The starting design is a nanobody modelled against a helix-turn-helix protein from an unclassified Dolichocephalovirinae virus.

The target, possibly one domain of that protein: MPRPIDQRVSDHVGAVVAETREKRGLSRAELARGMGISEVAMHHYEKGNRRITVDNLFTLASLLGKPVSHFYKGLEIEGPAALTPAPRAKVKTSA

The starting nanobody: QVQLQESGGGLVQAGGSLRLSCAASGNIIRFNAMGWYRQAPGKEREFVAAISVDDTIVYADSVKGRFTISRDNAKNTVYLQMNSLKPEDTAVYYCASLNNDYWGQGTQVTVSS

Structure prediction before any mutation:
Amino acid sequence: MPRPIDQRVSDHVGAVVAETREKRGLSRAELARGMGISEVAMHHYEKGNRRITVDNLFTLASLLGKPVSHFYKGLEIEGPAALTPAPRAKVKTSA
Amino acid sequence: QVQLQESGGGLVQAGGSLRLSCAASGNIIRFNAMGWYRQAPGKEREFVAAISVDDTIVYADSVKGRFTISRDNAKNTVYLQMNSLKPEDTAVYYCASLNNDYWGQGTQVTVSS
């Protein structure tokens, strides 16, 4: 069962990884090699196309010199209702 | 204030070796990702190597296989072993603490042909 929050989180974390890597002067290929993954896999992490495992996120944070929380800054965690459809108010405006 | 001090630079012939040291004030080597950067005359500073707190290591492509970064937490020191040196490795080498962007003053490495 897909979880919409996963894609939003993956997009955000991936973008922050890319920005932080660029500020450190590392190419995608160089960081990928340090991680033990392919450059293609690293690209997919940065684009949010692949979920970053907790182990890989820890290693990324450690290598880039950032707390793990850095990669979540600005990302909001919605309450339980965020996973259910909004009340029908918007849908019923035409009815 | 945290201070980083590089040492071990000098003049060496091509094919030779040097070992750079980066001594830190405070207890930062143990808890921070540490990096080596270099800047040749007329060029931008470029990444050389980094080591994370858990010893994950990244090298620039230009030095992979020739340089080795290591850390001695007890001595609060990071090392860069540079083997098979080439004239293009000539630069000022800087140690950095990546977590807080502290930089050393640099040490000159000159590789003669």
């Amino acid at each position: 069962m897909p979880r919409p929050i996963d894609q939003r989180v993956s997009d955000h974390v991936g973008a922050v990884v890319a920005e932080t890597r660029e500020k450190r002067g590392l190419s995608r290929a160089e960081l990928a090699r340090g991680m033990g993954i392919s450059e293609v896999a690293m690209h997919h992490y940065e684009k949010g196309n692949r979920r970053i495992t907790v182990d890989n996120l820890f290693t990324l944070a450690s290598l880039l010199g950032k707390p793990v929380s850095h990669f979540y800054k600005g990302l909001e965690i919605e309450g339980p209702a965020a996973l259910t459809p909004a009340p029908r108010a918007k849908v019923k405006t035409s009815a | 204030q945290v201070q980083l001090q590089e040492s071990g630079g000098g003049l060496v012939q091509a094919g030779g070796s040097l070992r750079l040291s980066c001594a830190a004030s405070g207890n930062i080597i143990r808890f921070n990702a540490m990096g080596w950067y270099r800047q040749a005359p007329g060029k931008e500073r470029e990444f050389v190597a980094a080591i994370s707190v858990d010893d994950t290591i990244v090298y620039a492509d230009s030095v992979k296989g020739r340089f080795t970064i290591s850390r001695d937490n007890a001595k609060n020191t990071v090392y860069l072993q540079m083997n098979s040196l080439k004239p293009e490795d000539t630069a000022v080498y800087y140690c950095a603490s990546l977590n807080n962007d502290y930089w050393g003053q640099g040490t000159q490495v000159t590789v003669s042909s």

Residues are numbered sequentially along each chain, not by an antibody scheme. The binder's CDR2 lies across a helical patch that includes the target's L31, T59, S62 and L63. Its framework meets the target's R24, L26, E30 and R33, while CDR3 reaches the target's R24 and G65. All structures and binding outcomes here are computer predictions, not laboratory measurements. Each trial makes substitutions in the template, the best design so far, and is compared with it.

The binder's L98, in CDR3, rests against the target's R24 and hydrogen-bonds to it through the backbone. Does L98E make this a weaker binder in the model? Yes, weaker. No reliable pose emerges. Glutamate could pair with arginine, but leucine's contact with the arginine's nonpolar stem may be worth more.

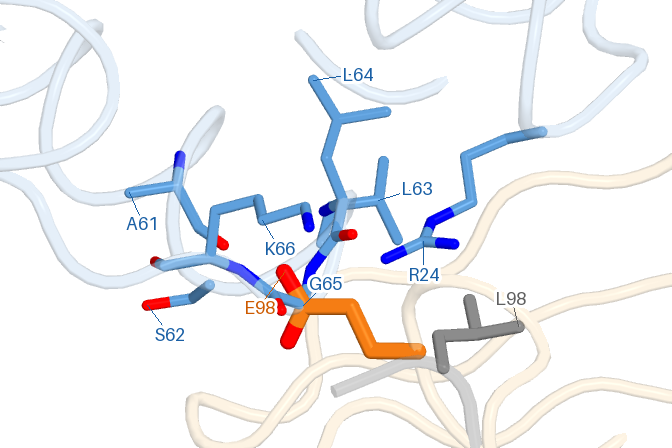
L98E near the target's R24, overlaid on the template's pose, with the old side chain gray, the new one orange and target residues blue. Dashes in these pictures mark polar contacts in a single prediction; only those that persist from model to model count as bonds in the text.

In CDR2, the binder's S52 contacts the target's S62 and L63, while its Y59 only grazes the target's E30 and R33. What would you predict S52T+Y59F does to target engagement? Probably weaker engagement. The model cannot place the binder with confidence. Threonine's extra methyl may crowd the helix, though tyrosine's lost hydroxyl could also matter.

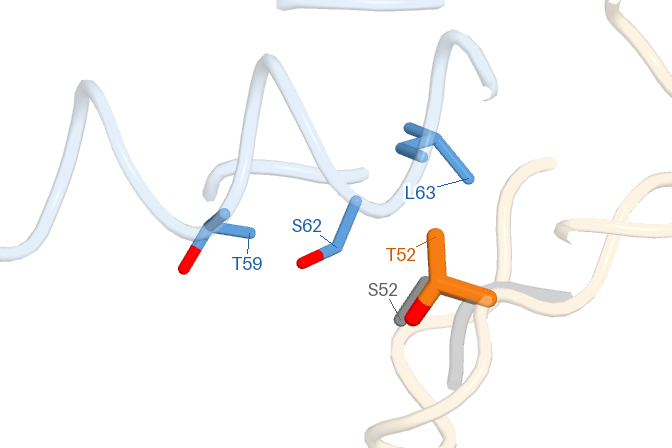
S52T by the target's T59, S62 and L63, overlaid on the template's pose.

The binder's V58 nestles among the target's L26, E30, L31 and L63. Weaker or stronger: the binder with V58T+Y59F? Weaker, by prediction, with no dependable pose. Threonine keeps valine's shape but brings a hydroxyl among three leucines, a plausible cost. Since Y59F comes along again, neither substitution can be singled out.

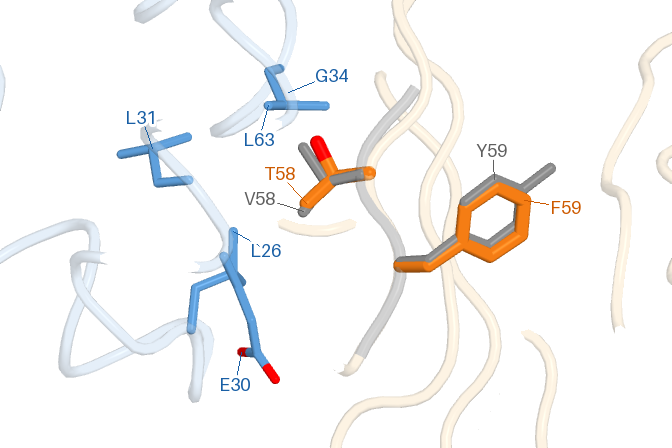
V58T+Y59F with the target's L26, E30, L31 and L63, overlaid on the template's pose.

The binder's T56 leans on the target's T59, near where its S52 meets the target's S62 and L63. How would you describe the impact of S52V+T56L on predicted binding? Negative, most likely. The binder's placement becomes uncertain. Valine, like threonine, branches close to the backbone, which may fit poorly at 52, but leucine's share is unknown.

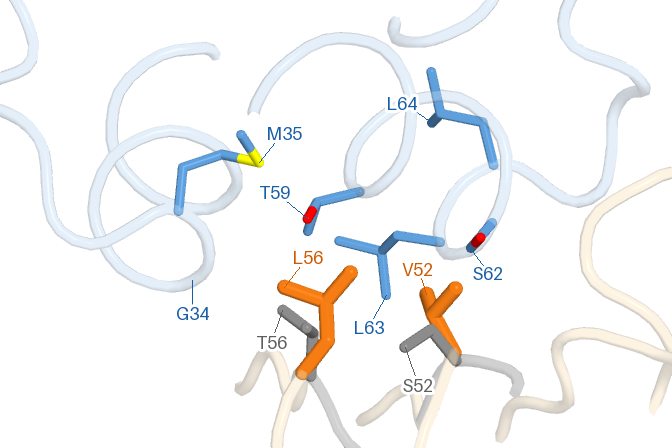
S52V+T56L beside the target's T59, S62 and L63, overlaid on the template's pose.

The binder's A33, in CDR1, just brushes the target's S62, L63 and G65. Is the A33V variant predicted to bind more tightly than the template? Yes, more tightly, and it becomes the template. Valine now sits against the target's G65, although the binder's V58 loses touch with the target's L26 and L63. Glycine leaves its backbone exposed, and the larger side chain probably fills space that alanine left empty.

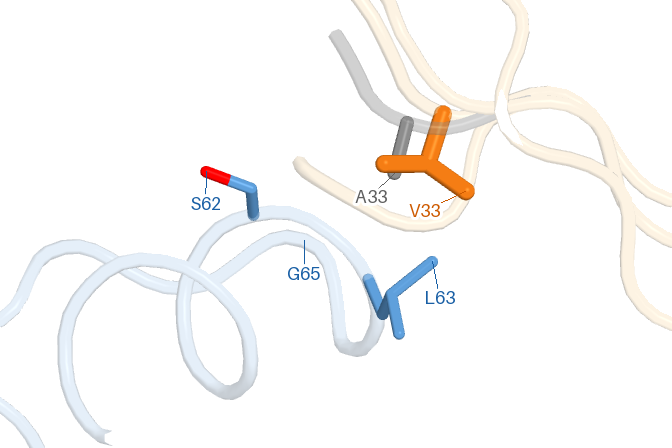
A33V with the target's S62, L63 and G65.

The binder's V33 now covers the target's G65, and its L98 still holds the target's R24. True or false: with V33A+L98F, the binder is expected to bind less well than the template. True, far less well, and no convincing pose remains. Returning to alanine undoes the previous gain, and a rigid ring may suit the arginine less than leucine does.

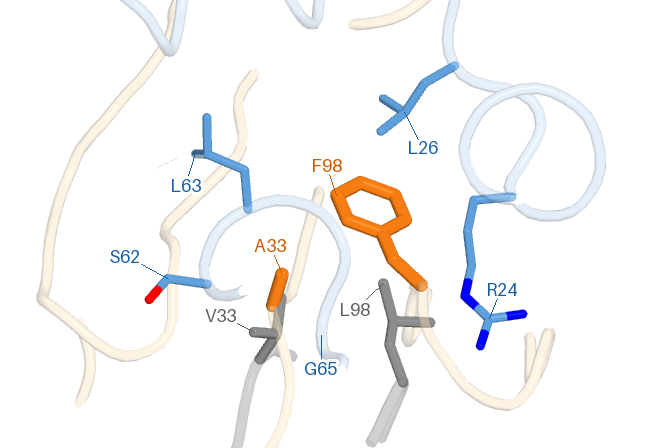
V33A+L98F near the target's R24, L63 and G65.

In this template the binder's T56 touches the target's L63, while its L98 lies along the target's R24. Would T56A+L98M weaken predicted binding? Yes, greatly. The model settles on no clear arrangement. Alanine may be too short to reach the helix, and flexible methionine may not reproduce leucine's fit; either could explain the loss.

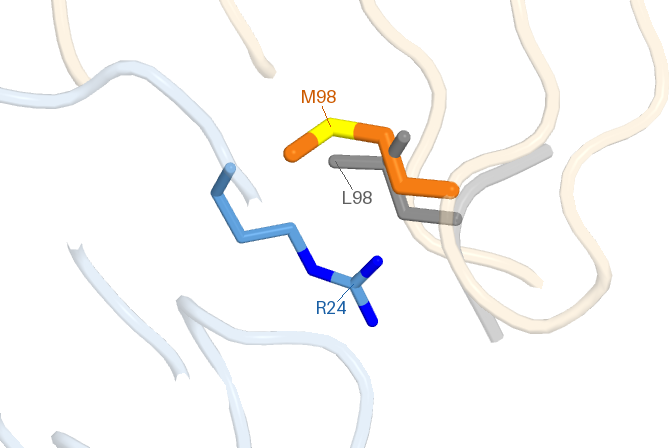
L98M next to the target's R24.

The binder's V58 currently contacts the target's E30. Its D101, in CDR3, began in a salt bridge with the target's R24 but now has no consistent partner. What consequence do you predict for V58Y+D101E? Probably much weaker engagement. There is no trustworthy pose to inspect. Tyrosine may be too bulky for valine's niche, although the longer acid could contribute.

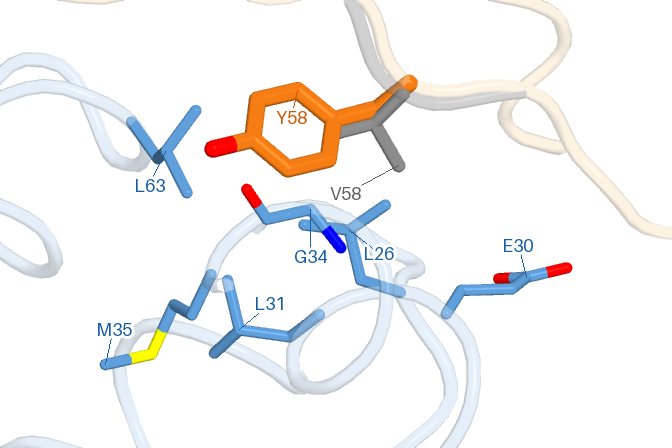
V58Y among the target's L26, E30, L31 and L63, overlaid on the template's pose.

The binder's S52 now only skims the target's S62 and L63, and its T56 rests on that same leucine. Weaker or stronger: the binder with S52N+T56M? Much stronger in the prediction, so both substitutions join the template. N52 hydrogen-bonds to the target's S62 and presses against S62 and L63, while M56 spans the target's T59 and L63. The binder's V33 also reaches the target's L63, and its V58 regains the target's L26 and L63. Longer side chains, one polar and one nonpolar, seem to seat the loop better, though the credit cannot be divided.

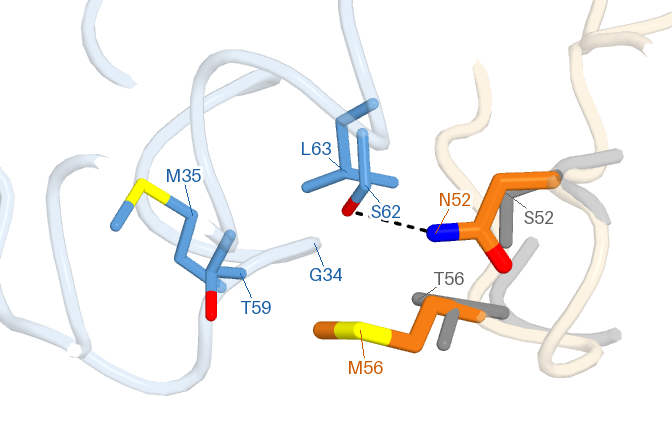
S52N+T56M against the target's T59, S62 and L63.

The binder's V33 now bridges the target's L63 and G65, and its L98 remains on the target's R24. How would you describe the expected impact of V33P+L98M? Strongly negative, most likely. No firm pose is found. Proline removes a backbone hydrogen-bond donor and may distort CDR1. Methionine at 98 has now appeared in two large declines, but never alone.

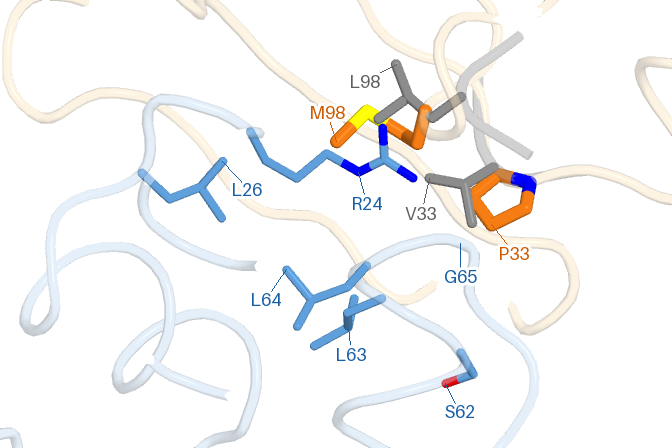
V33P+L98M with the target's R24, L63 and G65, overlaid on the template's pose.

The binder's V58 lies against the target's L26, E30 and L63, and its Y59 now makes a backbone hydrogen bond to the target's R33. Does the V58R+Y59P variant bind more tightly in the model? No; predicted binding is far weaker, and the pose is unresolved. Arginine might reach the glutamate, but it would bring a charge among leucines, while proline could bend the backbone away from its partner.

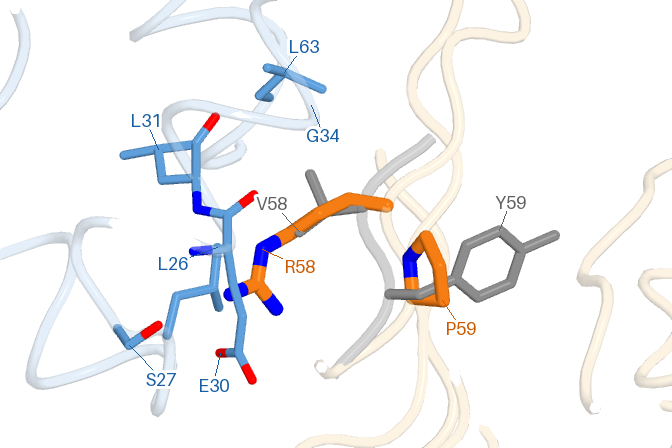
V58R+Y59P near the target's L26, E30 and L63, overlaid on the template's pose.

Consider the binder's Y59 alone, with its backbone bond to the target's R33. True or false: with Y59I, the binder is predicted to bind less well. False; it binds about as well, and the template stays unchanged. Isoleucine keeps the same bond, so the ring appears dispensable. That hints that Y59F was the lesser problem in the earlier pairs, although their template was different.

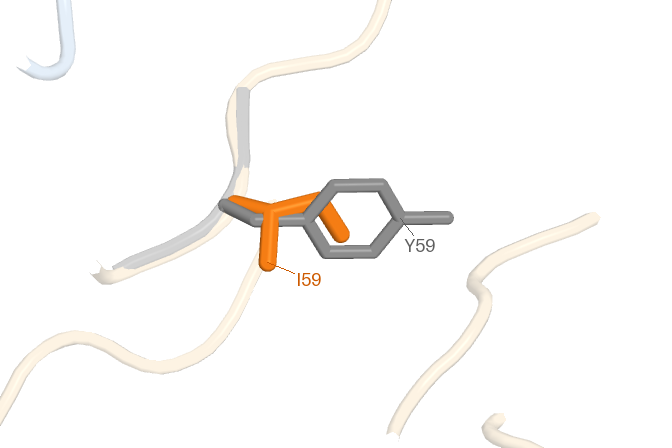
Y59I, with no target residue close enough to be drawn.

The binder's N52 hydrogen-bonds to the target's S62 and touches L63, while its L98 anchors on the target's R24. Does N52S+L98Y make a weaker binder in the prediction? Yes, far weaker. The pose shifts, serine scarcely reaches the target's S62, and the binder's V33 leaves the target's L63. Y98 contacts the target's R24 and L64 but lacks the backbone bond. The new contact apparently cannot make up for the lost hydrogen bonds.

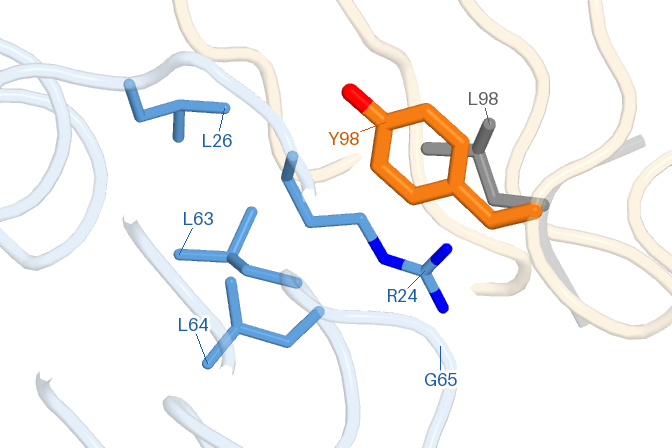
L98Y with the target's R24, L63 and L64.

Beside the binder's L98, which lies on the target's R24, its N99 meets the target's G65. What do you predict for engagement with L98R+N99K? Probably much weaker engagement. The model offers no secure placement. Two added positive charges near the target's R24 and K66 could well be repelled.

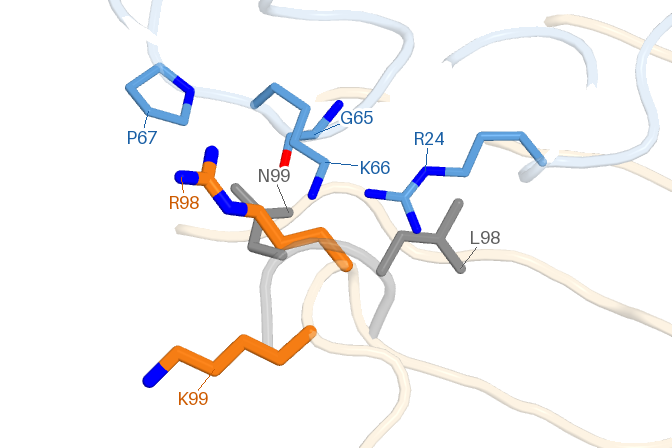
L98R+N99K near the target's R24, G65 and K66, overlaid on the template's pose.

The binder's M56 stretches over the target's T59 and L63, and its N99 sits at the target's G65. Weaker or stronger: the binder with M56W+N99H? Much weaker, as computed, and without a credible pose. Both substitutions introduce rigid rings, and tryptophan may be unable to follow the helix surface as methionine does.

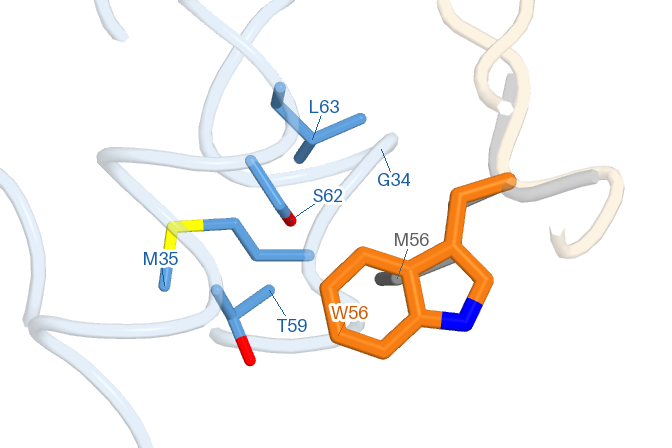
M56W by the target's T59, S62 and L63, overlaid on the template's pose.

The binder's V33 contacts the target's L63 and G65, whereas its I57, in CDR2, hardly meets the target's G34. How would you describe the impact of V33A+I57Y on modelled binding? Very negative, most likely. The binder shifts, and neither new residue keeps a stable contact. Its M56 also slips off the target's L63, and its L98 stops packing against the target's R24. Valine may help brace the whole interface, though tyrosine could share the blame.

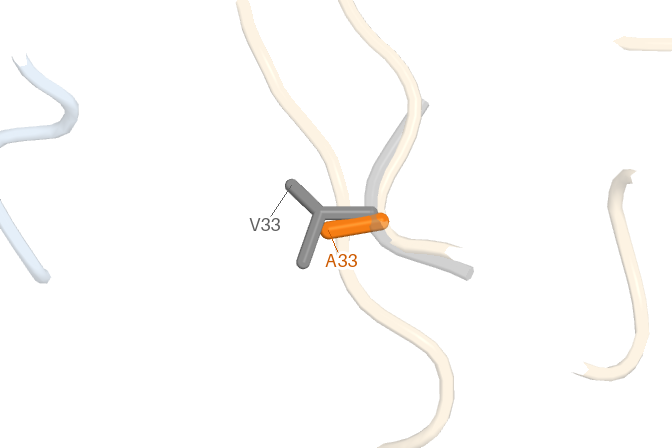
V33A, with the template overlaid on the variant's pose and no target residue close enough to be drawn.

The binder's A50, in CDR2, has no lasting contact with the target, and its I57 only grazes the target's G34. Is the A50L+I57T variant expected to bind more tightly than the template? Yes, more tightly, and both substitutions are kept. L50 reaches the target's L26, and the binder's V58 regains the target's L31, while T57 remains at the fringe. Leucine filling a nonpolar gap is the likelier explanation, though it is not tested alone.

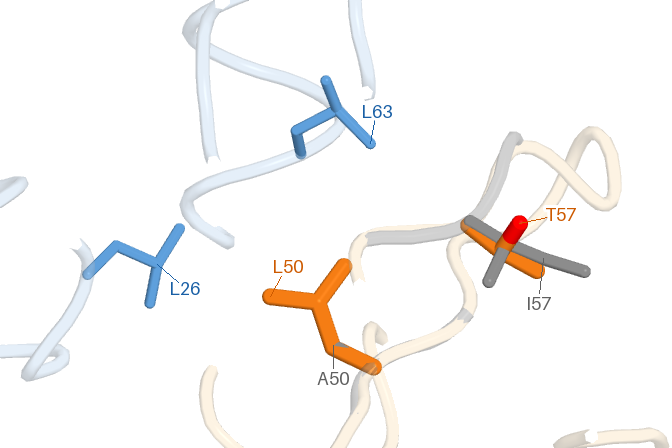
A50L+I57T with the target's L26 and L63.

The best design overall carries A33V+A50L+S52N+T56M+I57T. It has a confidently modelled interface and is predicted to bind far better than the start.

Its sequence: QVQLQESGGGLVQAGGSLRLSCAASGNIIRFNVMGWYRQAPGKEREFVALINVDDMTVYADSVKGRFTISRDNAKNTVYLQMNSLKPEDTAVYYCASLNNDYWGQGTQVTVSS

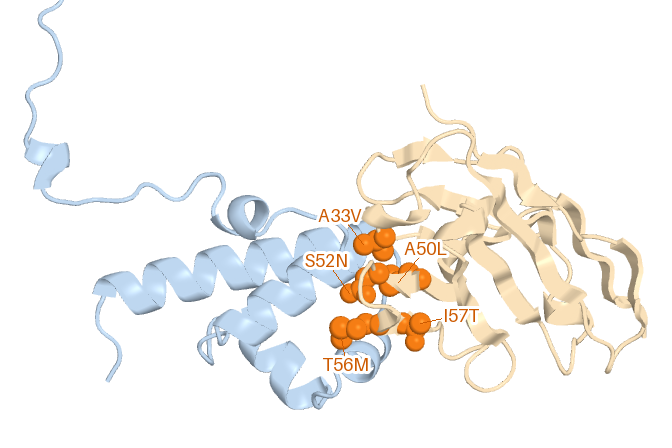
The final complex, with the target pale blue, the binder pale orange and side chains that differ from the start as orange spheres.

What does this target want? The predictions favor nonpolar cover for its L26, L31 and L63, supplied by the binder's F47, L50, V58 and a flexible M56. They favor a compact valine at binder position 33, against the target's L63 and G65, and a hydrogen-bonding asparagine at 52, facing the target's S62. The target's R24 is held by the binder's Y37 and L98, and every variant replacing that leucine fares worse. The target's R33 forms a salt bridge with the binder's D61 and a backbone bond with position 59, where tyrosine and isoleucine serve about equally.

The predictions disfavor glutamate at binder position 98. Less certainly, because the substitutions come in pairs, they discourage positive charge at 98 and 99, polar or bulky residues at 58, large rings at 56 and 98, early branching at 52, and proline at 33 or 59. They favor modest growth into gaps, with the existing hydrogen bonds preserved.